Designing a nanobody against a Dabb family protein

The target is a Dabb family protein from Actinomycetes: MFRHVVMFKLVETTTAVQKEALLAGLSRLPGQINQIRSFSVGLDARLAEGNFDVVVMVDFDTADDYVDYAAHPAHREFVTNCVLPVLATRSAVQYAFDR

The starting nanobody, numbered sequentially like the target, is: QVQLVESGGGSVQAGGSLRLSCVASGDVDDNWIRGWFRQAPGKEREGVAALFPSDGKTYYADSVKGRFTVSLDNAKNTVYLQMNSLKPEDTALYYCAARKIERSLNTIRVDEDYWGQGTQVTVSA

Predicted starting complex, target first:
């Protein structure tokens, strides 16, 4: 299997409406992109300074499935409409693993 | 345990219509994404339409927008795909799928999915 982990730090001016749009957009991706085998989102618990705000973890059968996911029109639309308006910083890591 | 059963496939000439049905059994409710996928010979499976019962929002692949409509009958726990203005390139094995969304205040998880056996749609020129 292949795992992609991304963290977002949101701009301080992000509204509650924009946060909900981000979470709603995230929740729709598994229905739009068939390469997603497993999908997880977590909001930071605010127990330390300097943390990112959101983590997204997506599992695929193969690395090629991740490439298809990253190029998928639904993913591009999600990034444009829900992420870029509120994004301060993005960090990601991805790796193969056995399941 | 969830089971999905498709029906309504068949052969039709270009320009015709078909309506696919997907009956779900088990604990499927409005926390589940309901969708249709298709696989043509020699191609990868692609998403066709999705419905999010919690808010009623729908998604369609660009290739089917304006021609296909997904809908839900909650009383029968059945998802439909109405396919109009069919083209030969719509020929494929059509699958329904259900994916559980587990959402709390601070988390979203989707790691369970169920698939039907598929129903064949063949569109002649």
């Amino acid at each position: 299997m292949f795992r992609h982990v991304v963290m977002f730090k949101l701009v301080e001016t992000t509204t509650a409406v924009q946060k909900e749009a981000l979470l709603a957009g995230l929740s729709r991706l598994p229905g739009q992109i068939n390469q997603i085998r497993s999908f997880s989102v977590g909001l930071d618990a605010r127990l330390a300074e300097g943390n990112f705000d959101v983590v997204v973890m997506v599992d695929f059968d193969t690395a090629d499935d991740y490439v298809d996911y990253a190029a998928h029109p639904a993913h591009r639309e999600f990034v444009t409409n829900c992420v870029l308006p509120v994004l301060a910083t993005r960090s990601a890591v991805q790796y193969a693993f056995d399941r | 345990q969830v089971q999905l059963v498709e029906s309504g496939g068949g052969s039709v000439q270009a320009g015709g219509s078909l309506r696919l049905s997907c009956v779900a059994s088990g604990d499927v409710d409005d926390n589940w994404i309901r969708g249709w996928f298709r696989q043509a010979p020699g191609k990868e499976r692609e998403g066709v339409a999705a419905l999010f019962p919690s808010d009623g929002k729908t998604y369609y692949a660009d290739s089917v927008k304006g021609r296909f409509t997904v809908s839900l009958d909650n009383a029968k726990n059945t998802v439909y795909l109405q396919m109009n203005s069919l083209k030969p390139e719509d020929t494929a094995l059509y699958y329904c799928a259900a994916r559980k969304i587990e959402r709390s205040l601070n988390t979203i998880r989707v790691d369970e999915d169920y698939w039907g056996q598929g129903t064949q749609v063949t569109v002649s020129a």

All structures and outcomes here are computed predictions rather than measurements, and real binding may differ.

The first round tries R to E at position 99, in the binder's CDR3. The arginine rests against target P30 and hydrogen-bonds to the backbone of target P30, I36 and R37. The change seems to hurt predicted binding, and the starting design remains the running best. The complex can no longer be modelled reliably, probably because glutamate cannot donate hydrogen bonds to backbone carbonyls as arginine does.

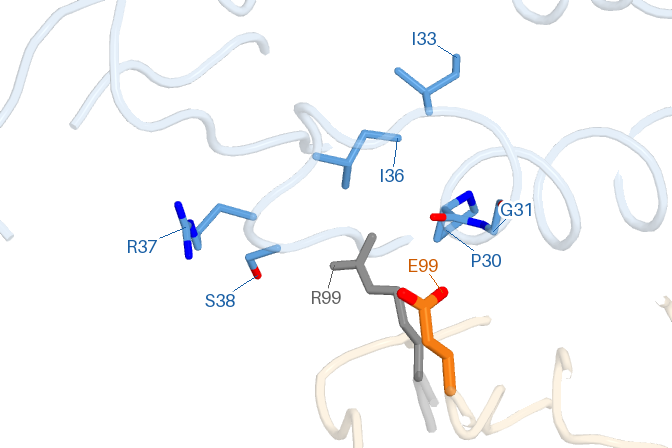
R to E at position 99 near target P30, I36 and R37, with the old side chain gray, the new one orange and target residues blue. Each close-up shows one of several predicted models, with close polar atoms joined by dashes; the text follows the consensus of the predictions, so the two can differ.

Next comes I to L at position 108, also in CDR3. The isoleucine touches target L23, S27 and V41, and its backbone pairs with that of V41, on a strand. The binder bearing leucine is predicted to engage the target about as tightly as the running best does, so isoleucine stays. Leucine trades target L23 for F39 and preserves the backbone pairing, suggesting that either hydrophobic shape fits.

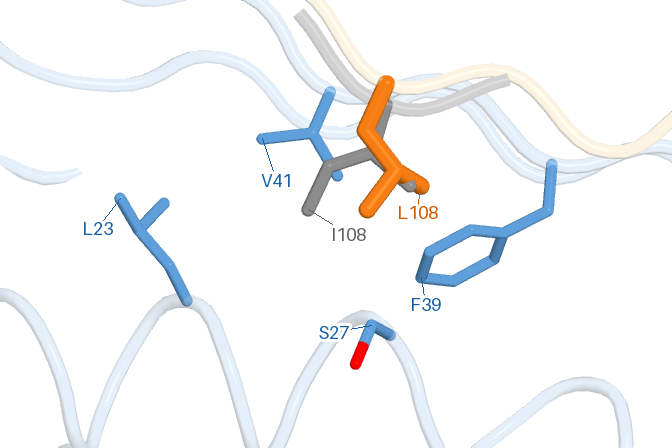
I to L at position 108, with target L23, S27, F39 and V41.

Round three makes D to E at position 55, where the CDR2 aspartate forms a salt bridge with R28 on a target helix. With glutamate, the binder may well bind more avidly, according to the prediction, and this becomes the running best. The salt bridge survives, and the side chain now also lies against R28. The extra methylene probably supplies reach and contact surface while preserving the charge.

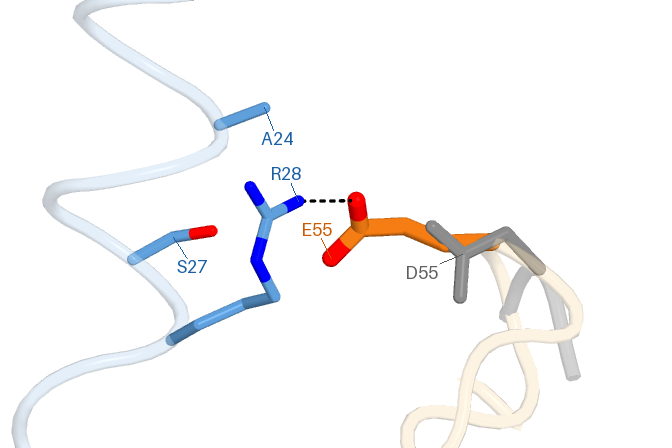
D to E at position 55, with target A24, S27 and R28.

Round four tries Y to R at position 59, a CDR2 tyrosine touching target Q32 and A74. Think of this as a large downgrade to predicted binding; it is discarded. No dependable binding arrangement emerges. A flexible, charged chain is probably a poor substitute for a flat ring on this surface, particularly with the target's positive R28 nearby.

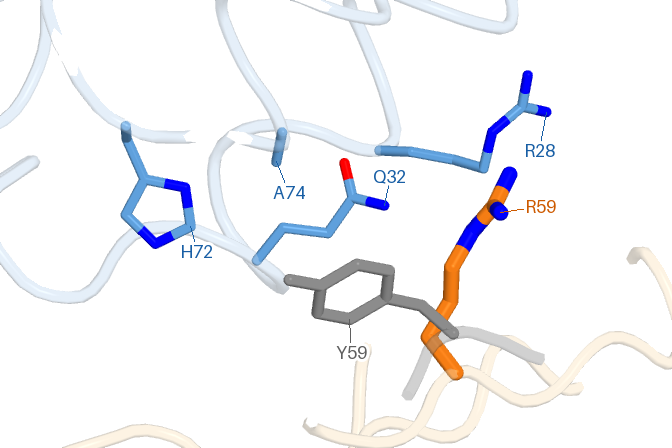
Y to R at position 59, with target R28, Q32, H72 and A74.

Still in CDR2, the next replacement is F to T at position 52, whose ring leans on target R28 and G31. After it, the binder is expected to show a large loss in affinity, so phenylalanine stays. The model cannot settle on a placement for the binder. Threonine is likely too small to cover the arginine's long side chain and the helix surface that glycine leaves open.

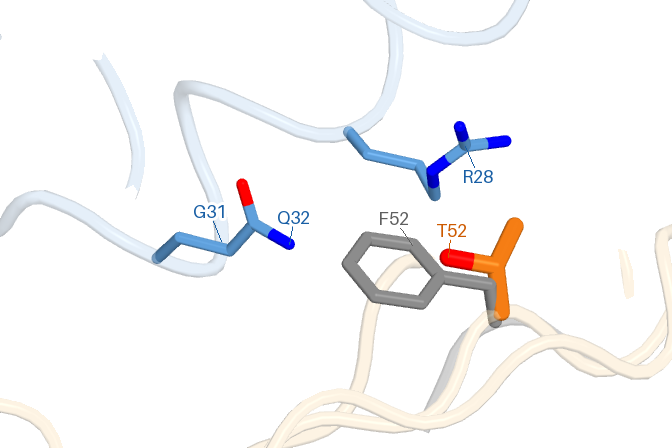
F to T at position 52, with target R28, G31 and Q32.

Round six moves to CDR1 with I to L at position 33. The binder's isoleucine sits against target P30 and G31. The change seems to hurt predicted binding badly and is dropped. The docking becomes uncertain, and since the two residues are isomers, shape is a likelier cause than hydrophobicity.

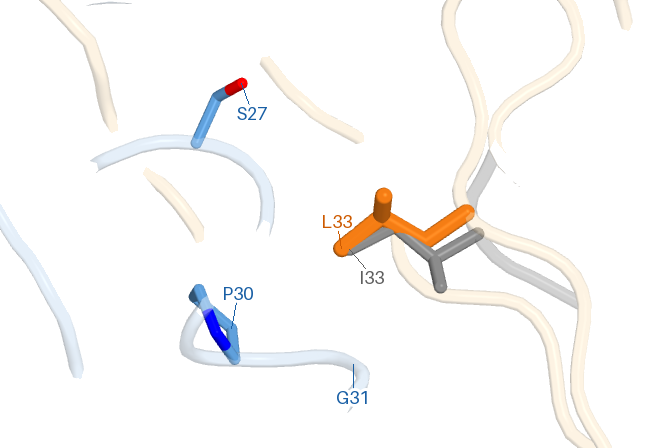
I to L at position 33, with target S27, P30 and G31.

Round seven tries I to F at position 33, replacing the same contact with target P30 and G31. The binder bearing phenylalanine is modelled to engage the target about as tightly as the running best does, and isoleucine is retained. The ring touches only G31. Meanwhile binder F52 reaches target Q32, and binder Y59 touches and hydrogen-bonds to target R28 as binder K57 loses its packing there. These adjustments may offset the missing P30 contact.

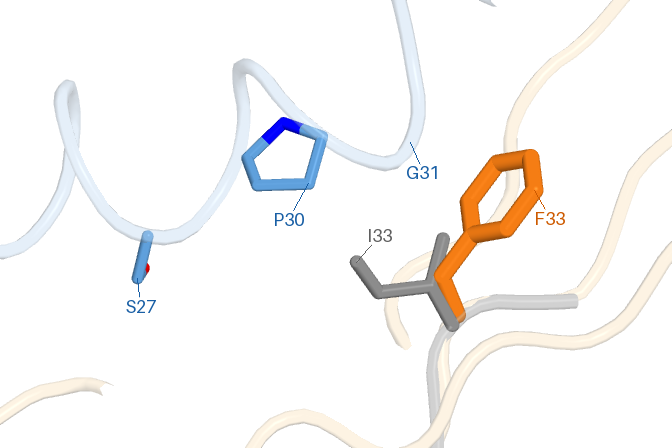
I to F at position 33, with target S27, P30 and G31.

Round eight makes K to R at position 57. This CDR2 lysine lies against target R28, although both are positive. With arginine, the binder may well bind just as before, the model suggests, so lysine stays. Both the contact and the closeness of like charges persist, which probably explains the similar result.

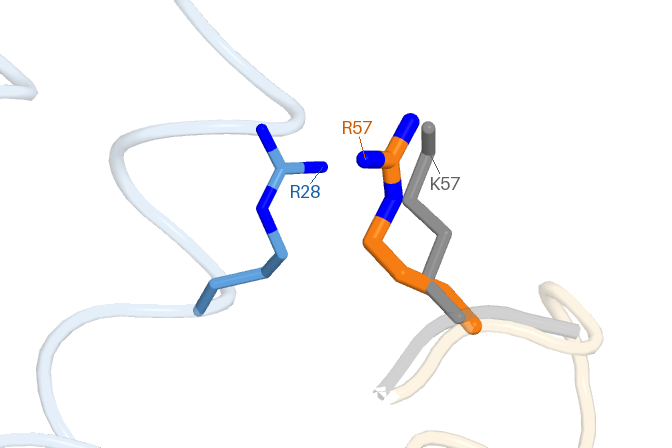
K to R at position 57, with target R28.

Round nine tries I to Y at position 33, again replacing the isoleucine beside target P30 and G31. Think of it as a severe downgrade to modelled binding, and it is set aside. The binder's position becomes unreliable. Tyrosine differs from the tolerated phenylalanine only by a hydroxyl, which may lack room or a partner. With leucine also disfavored, this site seems sensitive to exact shape.

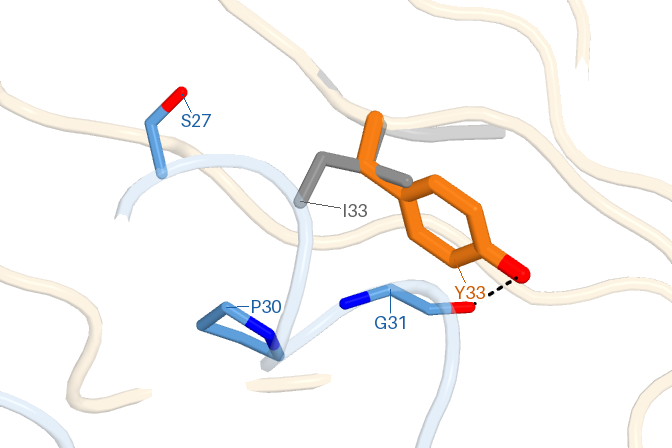
I to Y at position 33, with target S27, P30 and G31.

Round ten makes R to T at position 103, a CDR3 arginine that forms a salt bridge with target E20. After this replacement, the binder is predicted to show a steep loss in affinity, so arginine stays. No trustworthy complex is obtained. Threonine cannot make the salt bridge, but its short, branched side chain could also disturb the loop, and this round cannot separate those effects.

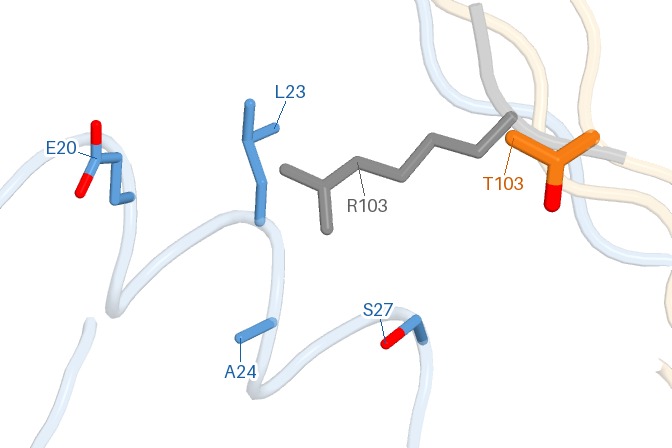
R to T at position 103, with target E20, L23, A24 and S27.

Next is D to L at position 113, a CDR3 aspartate with no consistent target contact. The change seems to hurt greatly in the prediction and is not kept. The model is left unsure how the proteins meet. Direct contacts do not explain this; perhaps the loop needs a polar residue here to hold its shape.

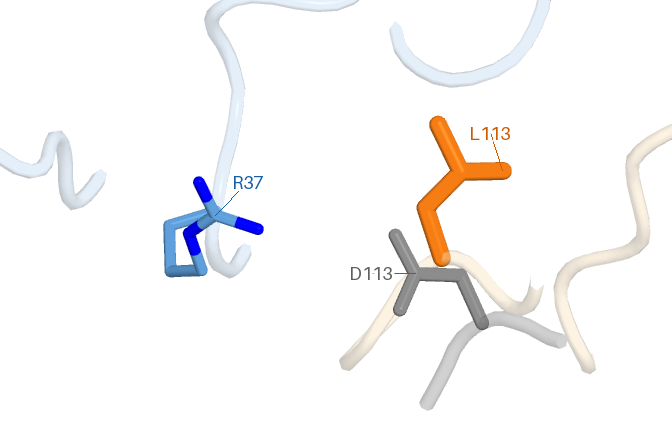
D to L at position 113, with target R37.

Round twelve tries Y to W at position 59, where tyrosine meets target Q32 and A74. The binder bearing tryptophan is predicted to engage the target far more tightly than the running best does, and takes its place, carrying E55 along. Tryptophan keeps both contacts and adds target H72, although binder F52 loses target G31 and binder K57 eases away from target R28. Together with the arginine result, this suggests a patch that favors a broad aromatic face.

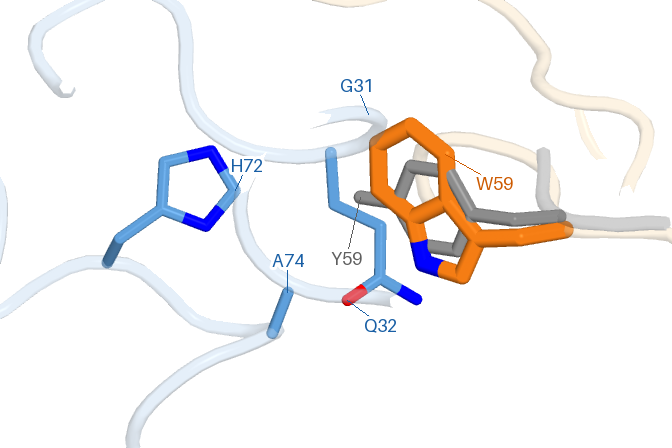
Y to W at position 59, with target G31, Q32, H72 and A74.

Round thirteen makes K to F at position 57, where lysine now only grazes target R28. With phenylalanine, predicted binding may well remain as before, and lysine is kept. The ring settles against R28, but binder E55 loses its packing there and binder W59 loses target A74. Binder R103 exchanges its salt bridge to target E20 for a hydrogen bond to target S27. The gains and losses may simply cancel.

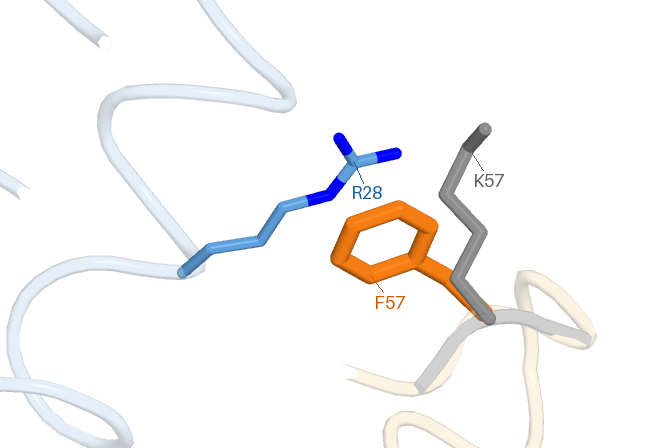
K to F at position 57, with target R28.

Round fourteen revisits I to L at position 108, now with E55 and W59 present. Isoleucine still touches target L23, S27 and V41. Think of the replacement as neutral for predicted binding; the running best is unchanged. Leucine again swaps target L23 for F39 and keeps the backbone pairing with V41, which may matter more than the branching. Binder N106 gains contact with target L43, while binder R103 loses its salt bridge without evident cost.

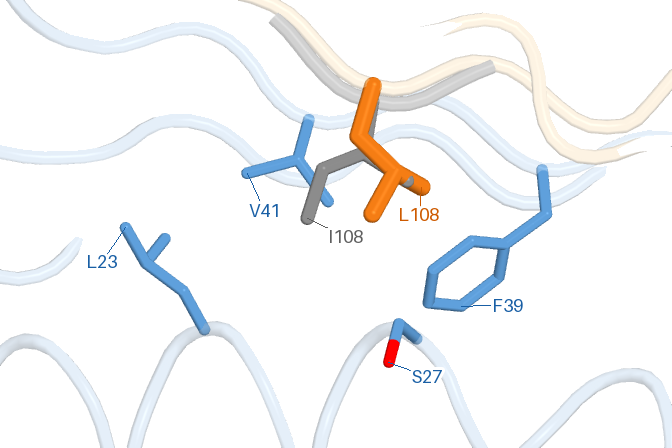
I to L at position 108, with target L23, S27, F39 and V41.

Round fifteen tries A to G at position 50, a CDR2 alanine just brushing target G31. After this, the binder is expected to show a large loss in affinity, so alanine stays. Glycine makes no lasting target contact, and binder W59 loses target A74. These small differences hardly explain so large an effect; removing the methyl may leave a cavity or loosen the support for CDR2.

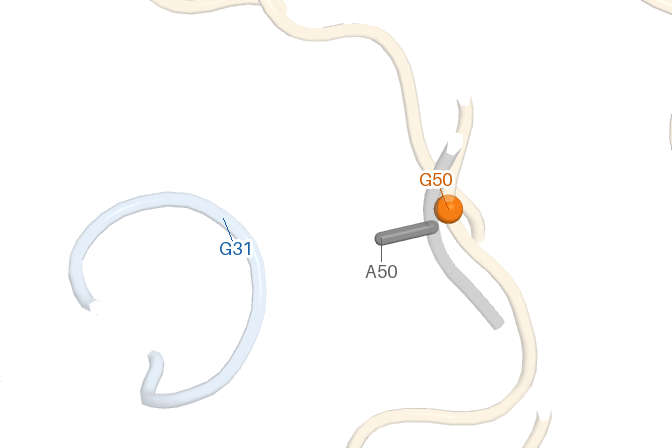
A to G at position 50, with target G31.

Round sixteen makes D to N at position 113, the aspartate lacking a stable target contact. The change seems to help predicted binding and joins E55 and W59 in the running best. Asparagine has no stable contact either, but other residues shift. Binder A50, V110 and E112 gain contact with target G31, F39 and R37, respectively, while binder I33, R103 and D111 lose their links to target P30, E20 and S38. The benefit is probably indirect. Leucine also removed the charge, so retaining aspartate's shape and polarity seems important.

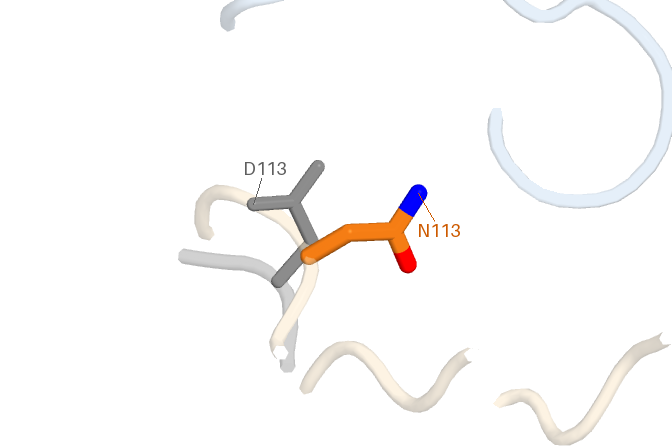
D to N at position 113, with no target residue close enough to be drawn.

Round seventeen tries E to Y at position 112. This CDR3 glutamate lies against target R37 and forms a salt bridge with the target's own R99. The binder bearing tyrosine is predicted to engage the target less tightly than the running best does, so glutamate stays. Tyrosine finds no steady partner, binder A50 and V110 lose their recent gains, and binder R45 comes near the like-charged target R37. Binder R99 gains packing against target I36 and binder R103 regains target E20, but these apparently cannot replace an acid beside the target's arginines.

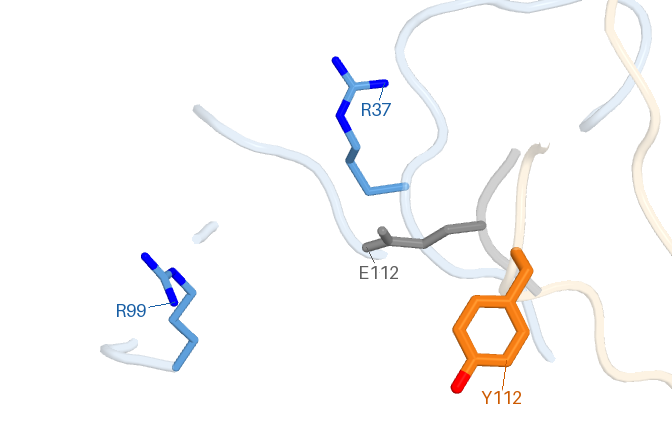
E to Y at position 112, with target R37 and R99.

The overall best design carries D to E at position 55, Y to W at position 59 and D to N at position 113. It is predicted to bind far better than the start, with a confidently modelled interface. Its sequence is: QVQLVESGGGSVQAGGSLRLSCVASGDVDDNWIRGWFRQAPGKEREGVAALFPSEGKTWYADSVKGRFTVSLDNAKNTVYLQMNSLKPEDTALYYCAARKIERSLNTIRVDENYWGQGTQVTVSA

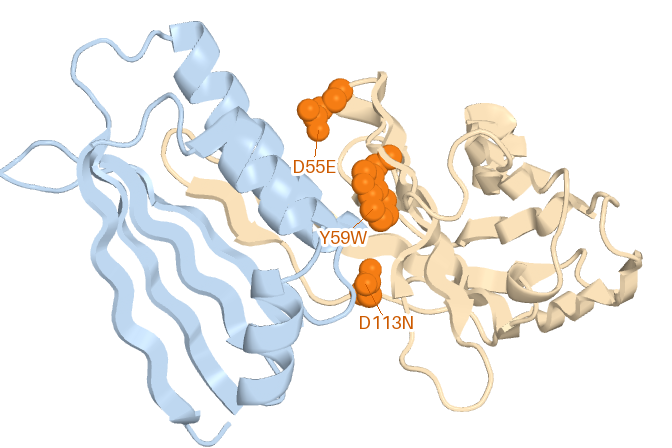
The whole final complex, with the target pale blue, the binder pale orange and the side chains that differ from the start as orange spheres.

The predictions favor a binder whose CDR3 backbone, at positions 106, 108 and 110, pairs with target L43, V41 and F39, with isoleucine or leucine at 108. They favor arginine at binder position 99 for the target backbone at P30, I36 and R37, and glutamate at 112 beside target R37 and R99. Binder framework residues F37 and R45 meet target N34, though neither was varied.

Around target R28, G31, Q32 and A74, the predictions favor phenylalanine at binder position 52, glutamate at 55 and tryptophan at 59, with alanine at 50 and isoleucine or phenylalanine at 33. Position 57 accepts lysine, arginine or phenylalanine. Asparagine is preferred at 113, and arginine over threonine at 103, even though its salt bridge appears dispensable.

The replacements to avoid, on these predictions, are charge reversal at 99, shrinking 50 or 52, arginine at 59, leucine or tyrosine at 33, tyrosine at 112 and leucine at 113.